Nanobody design against an archaeal HAD family phosphatase

The target is a HAD family phosphatase from a Candidatus Woesearchaeota archaeon, and the sequence used may be one domain of the protein. The site is a helical surface that mixes acidic residues (E76, E117, E121, D126), lysines (K79, K83, K113, K136) and nonpolar residues (F116, A120, L125, F135).

Target sequence: MIKVVIFDLGGVCFDVGWLKINDEMLKRFGINILIKSSNNYEQLSKYYNWSLEGKKDVVDFFSKLSKKEDVSKIIEFYKMLYKKYKKPNRKIITLIRRLRKKFTVIGLTDTNKIHFEVHAEDGTLDNFDEVFTSFKLGSRKSDKTTFYKVLRKINAKPEEVVFIDDNDKNIEAAKSAGILTIKYNNYAQLIANLKRLAIL

Starting nanobody, a 113-residue VHH: QVQLQESGGGLVQPGGSLRLSCAASGTTVETSSLGWYRQAPGKERELVASIFSVSGTNYAESVEGRFTISRDNVKNTLYLQMNSLKPEDTAMYYCRDYYTLSWGQGTQVTVSS

Computed backbone of the complex, before any changes:
Amino acid sequence: MIKVVIFDLGGVCFDVGWLKINDEMLKRFGINILIKSSNNYEQLSKYYNWSLEGKKDVVDFFSKLSKKEDVSKIIEFYKMLYKKYKKPNRKIITLIRRLRKKFTVIGLTDTNKIHFEVHAEDGTLDNFDEVFTSFKLGSRKSDKTTFYKVLRKINAKPEEVVFIDDNDKNIEAAKSAGILTIKYNNYAQLIANLKRLAIL
Amino acid sequence: QVQLQESGGGLVQPGGSLRLSCAASGTTVETSSLGWYRQAPGKERELVASIFSVSGTNYAESVEGRFTISRDNVKNTLYLQMNSLKPEDTAMYYCRDYYTLSWGQGTQVTVSS
């Protein structure tokens, strides 16, 4: 029946203090990383999404944010802040370890190489049997083809998989690929849904 | 599929040097993020060094200044240069590809007088 549980990472397995990161980026470099409030949001959004999809290096995104600063210094500081303000969700991590006793548990994340390197350094990746990233897949979770790529790589049918994510567009894309989904709101709600599905 | 093959282990005296190699296929060492881990008898596997595609290298405190992680993009091979070896460095050494979470089979390093 169900053989594989796929988890979103950010917003499920950990949270990131984006406001604090932005405050420090503004103070140190005059850079606003919360690009929705930026005058050039459309262009910045393209470069950011391209970096998530592996179409351009995340360095190119930071080059668009900073016109004069040494991009390597900006990335170094940004990575340090991401490490500082990333907070693991211990209950979810414990749940993943419990599920791995009976299921294959996979991470599926829309991410860039900088964030991924933090996950490699801090042991986040070690909680999963496998982790798929948008930049290696070449597409994001809002695209249902992402789920076809994952199913092929793990050699699984859609009915054998449950996908857990806090983003409605990602949930909708997974549903359109025939995958059973749980929209994550909180730990208690997730546990109740997993019990209803006889996964717990 | 990713395959990682370690080599270069062996027996060495304290203060000696070894260079470990990890030949990779199914992944590109130049653009990947990779690491060396080790596991001593009766202990858990621990990180030794990482090399990242964007942010460079990271080392465990116990090996910093003595070990150097590097890669040869032509040979698609990851290296660990180990200098000033100590008995405490005795372990099975593994390479890992972070993108696929693949492990090699390991190579034994034994440091004894």
């Amino acid at each position: 029946m169900i053989k594989v549980v796929i988890f979103d990472l950010g917003g499920v397995c950990f949270d990131v203090g984006w406001l604090k990161i932005n405050d420090e980026m503004l103070k140190r470099f005059g850079i606003n990383i919360l690009i929705k409030s930026s005058n050039n949001y459309e262009q910045l959004s393209k470069y950011y999404n391209w970096s998530l999809e592996g179409k351009k290096d995340v360095v190119d995104f930071f080059s668009k944010l900073s016109k004069k600063e040494d991009v390597s210094k900006i990335i170094e500081f940004y990575k340090m802040l991401y490490k500082k303000y990333k907070k693991p969700n211990r209950k979810i991590i414990t749940l993943i370890r419990r599920l791995r006793k009976k299921f294959t548990v996979i991470g599926l994340t829309d991410t860039n190489k900088i964030h991924f390197e933090v996950h490699a350094e801090d042991g986040t990746l070690d909680n999963f049997d496998e982790v798929f990233t948008s930049f290696k897949l070449g597409s994001r979770k809002s695209d249902k083809t992402t789920f076809y790529k994952v199913l092929r790589k793990i050699n699984a049918k859609p009915e054998e998989v449950v996908f857990i994510d806090d983003n409605d567009k990602n949930i909708e894309a997974a549903k359109s690929a025939g995958i059973l989904t749980i929209k994550y709101n909180n730990y208690a709600q997730l546990i109740a849904n997993l019990k209803r599905l006889a996964i717990l | 599929q990713v395959q990682l093959q370690e080599s270069g282990g062996g027996l060495v005296q304290p203060g000696g040097s070894l260079r470990l190699s990890c030949a990779a296929s199914g992944t590109t060492v130049e653009t990947s993020s990779l690491g060396w881990y080790r596991q001593a008898p009766g202990k858990e596997r621990e990180l030794v060094a990482s090399i990242f595609s964007v942010s460079g290298t990271n080392y465990a405190e116990s090996v910093e200044g003595r070990f150097t992680i590097s890669r040869d993009n032509v040979k698609n091979t990851l290296y660990l240069q180990m200098n000033s070896l100590k008995p405490e460095d005795t372990a099975m050494y593994y390479c890992r590809d972070y993108y696929t979470l693949s492990w090699g089979q390991g190579t034994q390093v034994t440091v004894s007088s």

Numbering runs sequentially along each chain and follows no antibody scheme. All structures and binding outcomes here are computed, and none has been measured. Every replacement is in the binder, and each candidate is built on and compared with the best design so far. At first that is the starting nanobody, which has no reliable modelled position on the target.

Replacing F with Y at position 52, in CDR2, is predicted to enhance affinity. The binder now settles into a defined pose, with Y52 lying against target K79 and E121 and hydrogen bonding to K83 and E121. Tyrosine keeps the ring and adds a hydroxyl that can both donate and accept hydrogen bonds, which probably suits these neighbouring opposite charges. Y52 is carried forward.

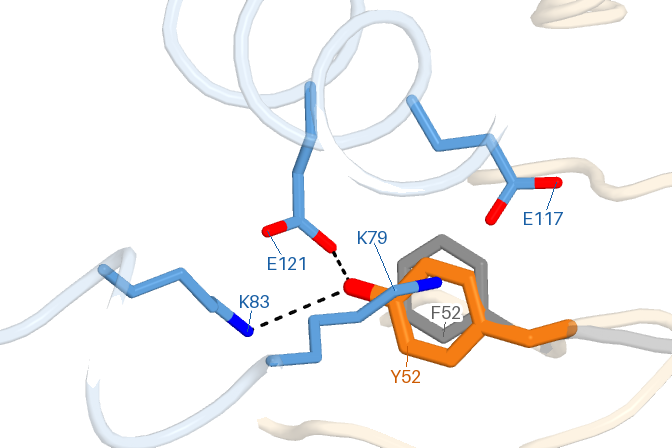
F to Y at position 52 near target K79, K83, E117 and E121, with the old binder laid onto the new pose, the old side chain gray, the new one orange and target residues blue. Each close-up shows one of several predicted models, with close polar atoms joined by dashes; the text counts only contacts that most of the models share.

Carrying Y to F at position 52, S to T at position 55 and N to S at position 58, all in CDR2, the binder is expected to attach about as firmly as before. The pose shifts. F52 rests on target E117, A120 and E121 without the tyrosine's hydrogen bonds. Positions 55 and 58, previously marginal, form new ones: T55 to target K79 and E117, and S58 to E121. Binder V54 gains packing, while S33 and Y37 lose hydrogen bonds. Gains and losses appear to cancel, and the best design so far stays.

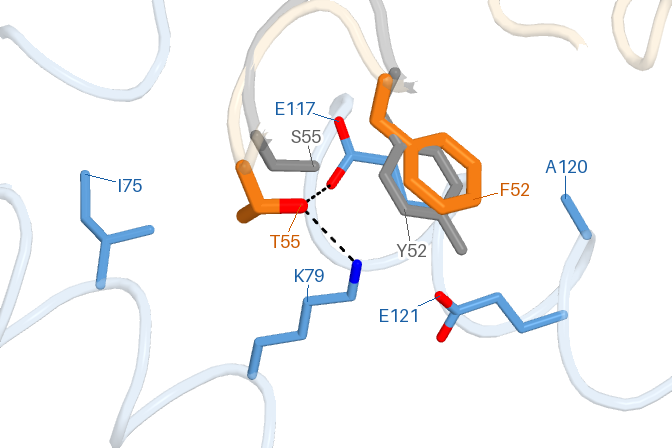
Y to F at position 52 and S to T at position 55 near target I75, K79, E117, A120 and E121, with the old binder laid onto the new pose.

Predicted affinity after S to D at position 32, in CDR1, stands far below that of the best design so far. No reliable pose remains. S32 has no stable contact with the target, so lost contacts do not explain the result. The added charge or a change in loop shape may be responsible.

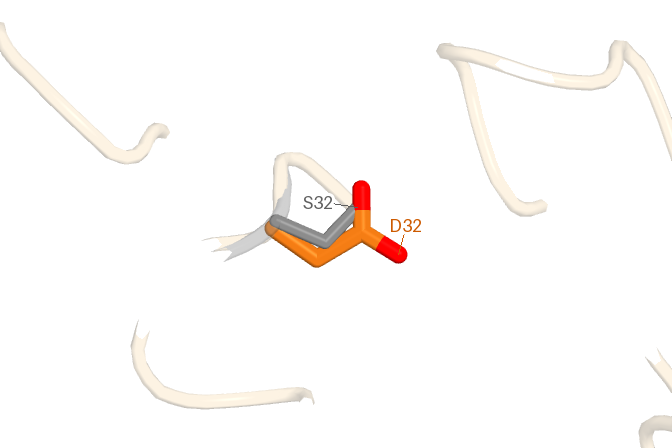
S to D at position 32, with the variant laid onto the earlier design's pose.

Were the binder to take T to D at position 31, also in CDR1, the predicted result would be a large loss of binding. T31 likewise makes no lasting contact, yet the model can no longer place the binder with confidence. The contacts offer no explanation, and the candidate is set aside.

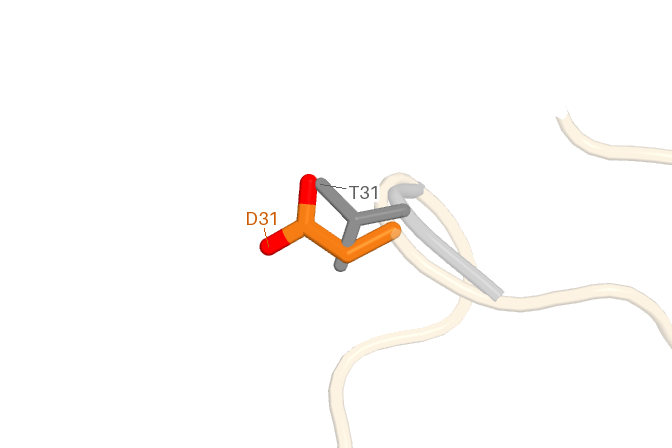
T to D at position 31, with the variant laid onto the earlier design's pose.

The candidate with Y to L at position 52, S to E at position 53 and Y to H at position 98 is predicted to lower affinity sharply, and it has no dependable pose. Leucine cannot make the hydrogen bonds of Y52. Glutamate puts a negative charge where S53 grazes target E117, and histidine shrinks the CDR3 ring that lies on target A120 and E121. Any of the three could contribute.

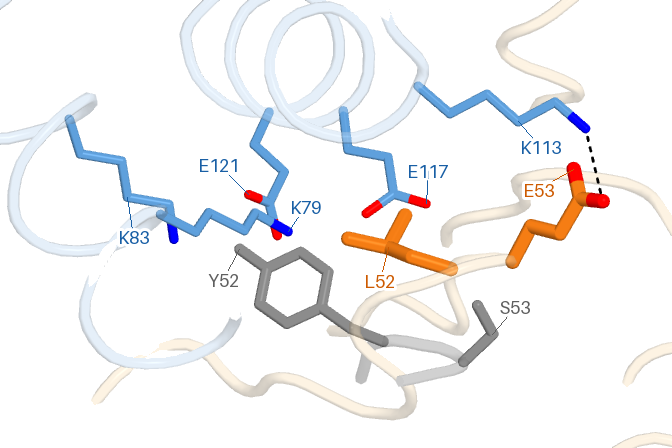
Y to L at position 52 and S to E at position 53, with target K79, K83, K113, E117 and E121.

With S to Y at position 50, Y to N at position 98 and L to I at position 101, the binder is expected to attach far less firmly. A bulky ring replaces the CDR2 serine that hydrogen bonds to target E121. In CDR3, the ring at position 98 disappears, and the leucine that sits against target F116 and L125 changes its branching. The defined pose is lost, though the cause cannot be assigned to one replacement.

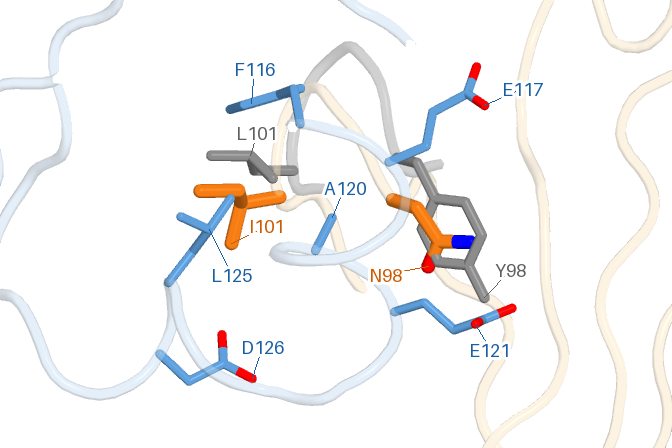
L to I at position 101 and Y to N at position 98 near target F116, E117, A120, E121, L125 and D126, laid onto the earlier design's pose.

Computed affinity after T to D at position 31, S to G at position 33 and V to G at position 54 stands far above that of the best design so far. In CDR1, D31 now brushes target K113. Where S33 packed against and hydrogen bonded to target E117, G33 bonds to it through the backbone. In CDR2, G54 gives up only the valine's faint contacts with target V59, S72 and I75.

The surrounding contacts rearrange too. Binder S53 gains two hydrogen bonds to E117, one through its backbone, and Y98 packs against that glutamate. Binder Y99 loses its hold on E117, and Y37 loses a bond to the target's A120 backbone. The glycines may let the loops fit more closely around E117, but neither is tested alone. D31 by itself was strongly unfavorable, so its effect may depend on its neighbours, or it may merely be tolerated here. All three replacements are carried forward.

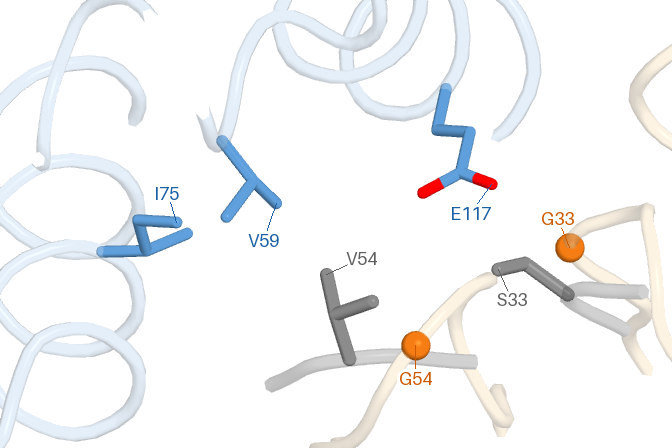
S to G at position 33 and V to G at position 54, with target V59, I75 and E117.

Were this design to take Y to L at position 52 alone, the modelled result would be a loss of binding. Y52 now spans target K79, E117 and E121 and hydrogen bonds to K83 and E121, whereas L52 keeps only the packing on E117. Binder S50 and S53 pick up contacts, while Y98 and L101 each lose one. Nonpolar bulk seems a poor substitute for a ring and hydroxyl, and Y52 stays.

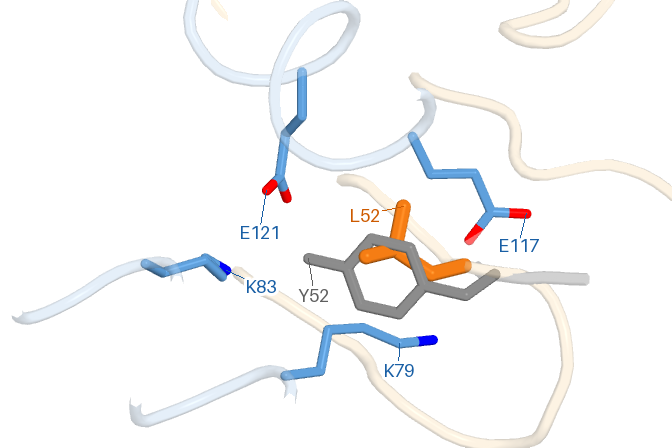
Y to L at position 52, with target K79, K83, E117 and E121.

The replacement of S with R at position 55 is predicted to leave affinity about the same. S55 hydrogen bonds to target E76, while R55 only skims it. An opposite charge nearby does not guarantee a salt bridge, and the long arginine forms none here. The design keeps S55.

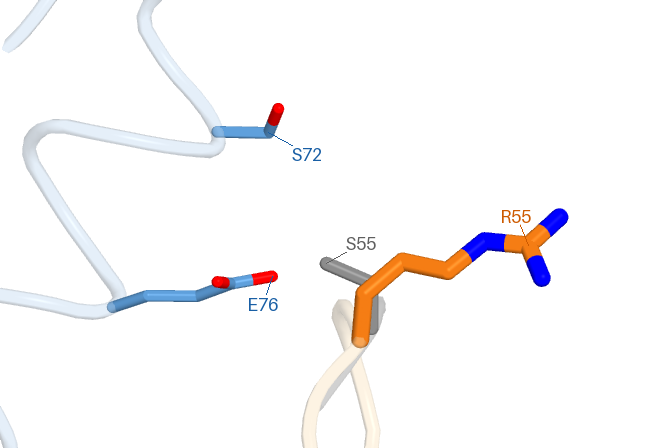
S to R at position 55, with target S72 and E76.

Carrying G to D at position 56, in CDR2, the binder is expected to attach more firmly. G56 has only a glancing contact with target E76. D56 packs against that residue and forms a salt bridge with target K79. This brings two negative charges close together, but the pairing with lysine apparently outweighs the repulsion. D56 is carried forward.

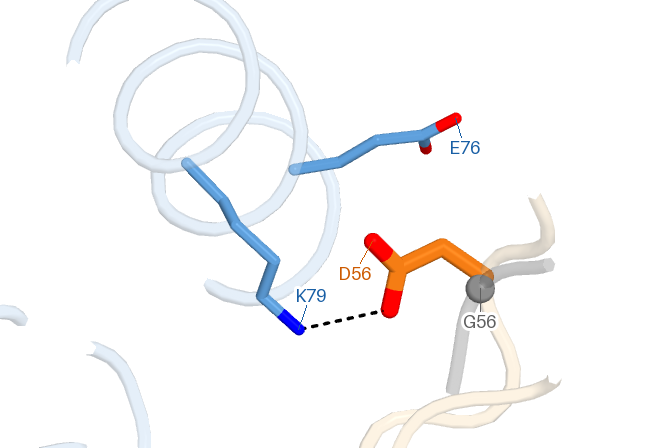
G to D at position 56, with target E76 and K79.

Predicted affinity after S to D at position 53, N to E at position 58 and L to Q at position 101 falls far below that of the best design so far, with no trustworthy pose. Binder S53 and N58 hydrogen bond to target E117 and E121 respectively, so acids in their place would likely be repelled. Glutamine also brings a polar group to the nonpolar patch of target F116, A120 and L125. These effects cannot be separated.

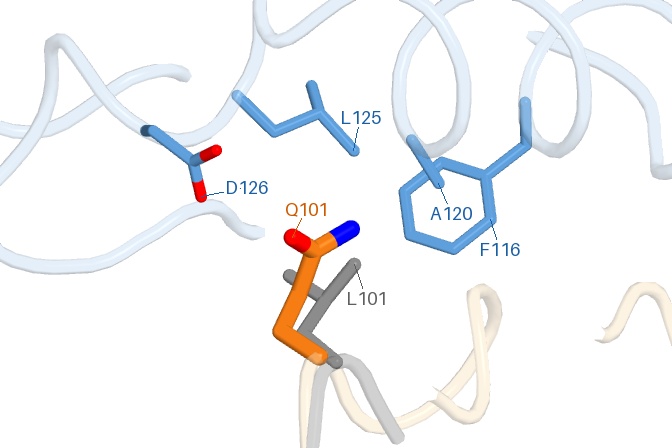
L to Q at position 101 near target F116, A120, L125 and D126, laid onto the earlier design's pose.

Were the binder to take S to T at position 32, G to R at position 33 and N to R at position 58, the computed result would be a severe loss of binding. The model finds no settled pose. S32 only grazes target K113 and E117, but G33 bonds to E117 through its backbone and N58 bonds to E121. Arginines complement those glutamates in charge, yet may be too large for such close quarters. The threonine could also play a part.

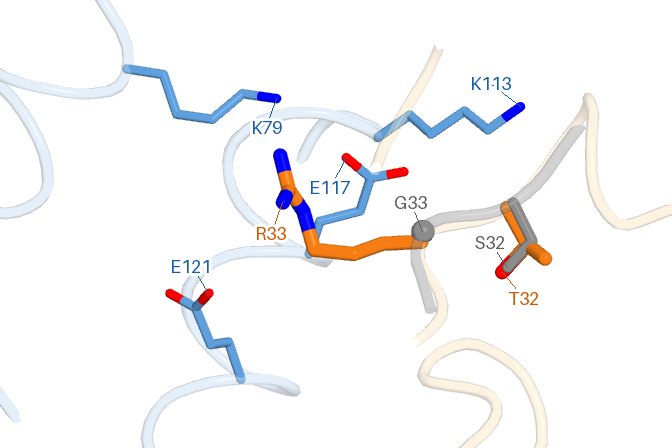
G to R at position 33 and S to T at position 32 near target K79, K113, E117 and E121, laid onto the earlier design's pose.

The replacement of Y with I at position 52 is predicted to lower affinity greatly, leaving no reliable pose. Like leucine, isoleucine lacks the ring that covers target K79, E117 and E121 and the hydroxyl that reaches K83 and E121. Its branch next to the backbone may fit the loop less well still, although the two were tried in slightly different designs.

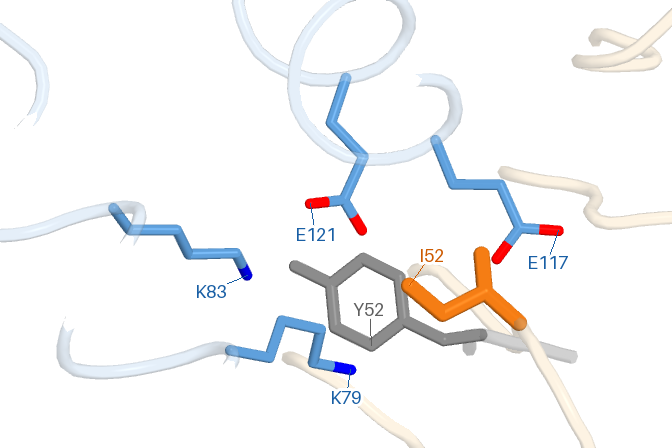
Y to I at position 52, with target K79, K83, E117 and E121.

With D to Y at position 56, the binder is expected to attach less firmly. Y56 still lies against target E76 and removes the like-charge pairing, but the salt bridge to K79 disappears, as does the hydrogen bond from binder N58 to target E121. Together with the glycine comparison, this suggests that the charge matters more here than filling space. D56 stays.

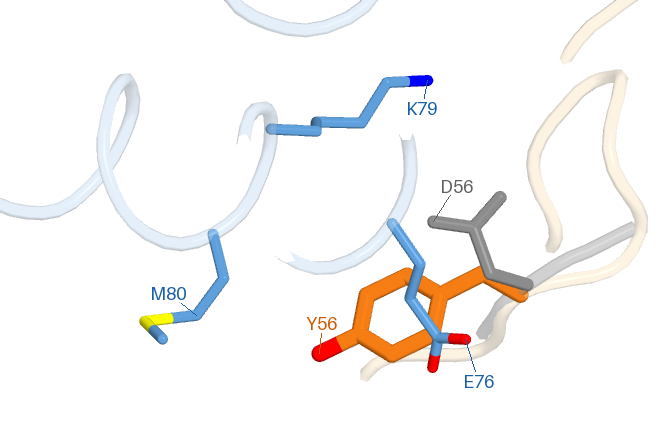
D to Y at position 56, with target E76, K79 and M80.

Modelled affinity after Y to R at position 52, S to T at position 53 and N to D at position 58 stands far below that of the best design so far, and the pose becomes uncertain. Arginine removes the ring and brings positive charge near target K79 and K83. Threonine adds a methyl where S53 bonds to target E117, and aspartate turns a hydrogen-bond partner of target E121 into a like charge. Each is a plausible cause.

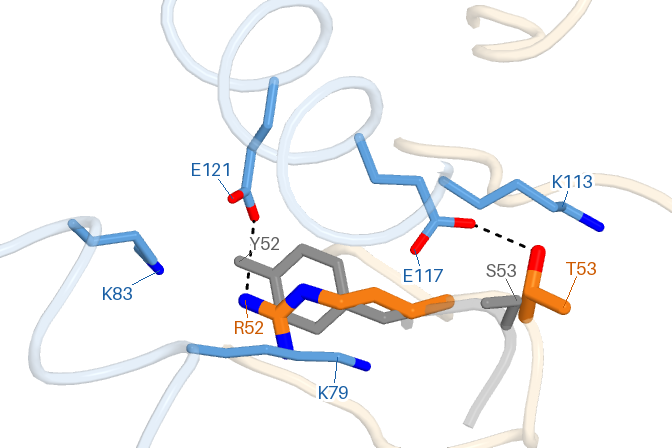
Y to R at position 52 and S to T at position 53, with target K79, K83, K113, E117 and E121.

The best design overall carries D31, G33, Y52, G54 and D56. It has a confidently modelled interface and is predicted to bind far better than the starting nanobody.

Final sequence: QVQLQESGGGLVQPGGSLRLSCAASGTTVEDSGLGWYRQAPGKERELVASIYSGSDTNYAESVEGRFTISRDNVKNTLYLQMNSLKPEDTAMYYCRDYYTLSWGQGTQVTVSS

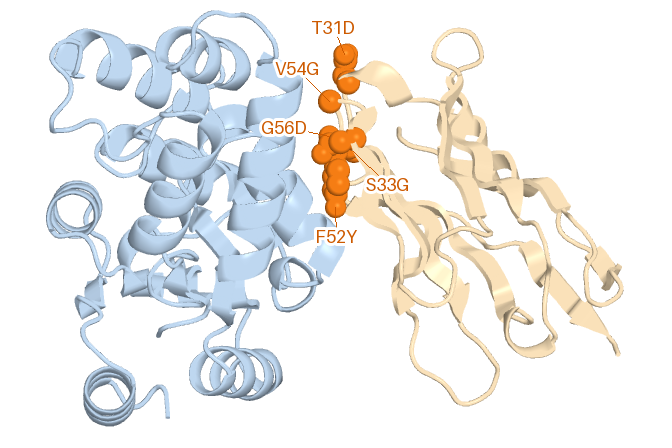
The whole final complex, with the target pale blue, the binder pale orange and side chains that differ from the start as orange spheres.

The predictions favor a binder that surrounds target E117 and E121 with neutral hydrogen-bonding groups. Binder G33 and S53 engage E117, while S50, Y52, N58 and framework Y37 engage E121, with L47 packed alongside. The clearest preferences are for tyrosine at position 52, which also reaches target K79 and K83, and aspartate at position 56, which pairs with K79. Glycines at positions 33 and 54 are favored as a set with D31, whose backbone bonds to target K113 in the final model.

CDR3 supplies the rest of the modelled interface, though none of its residues is tested alone. Binder Y98 lays a ring over target E117, A120 and E121, and L101 covers F116, A120 and L125. Binder Y99 rests on target F135 and K136, and R96 forms a salt bridge with D126.

The predictions argue against aliphatic side chains at position 52, giving up the charge at position 56, and introducing aspartate alone at position 31 or 32. With less certainty, because these come only in combinations, they also disfavor acids at positions 53 and 58, bulky residues at positions 33, 50 and 58, and replacing Y98 or L101. Position 55 appears more forgiving, accepting arginine with little predicted change.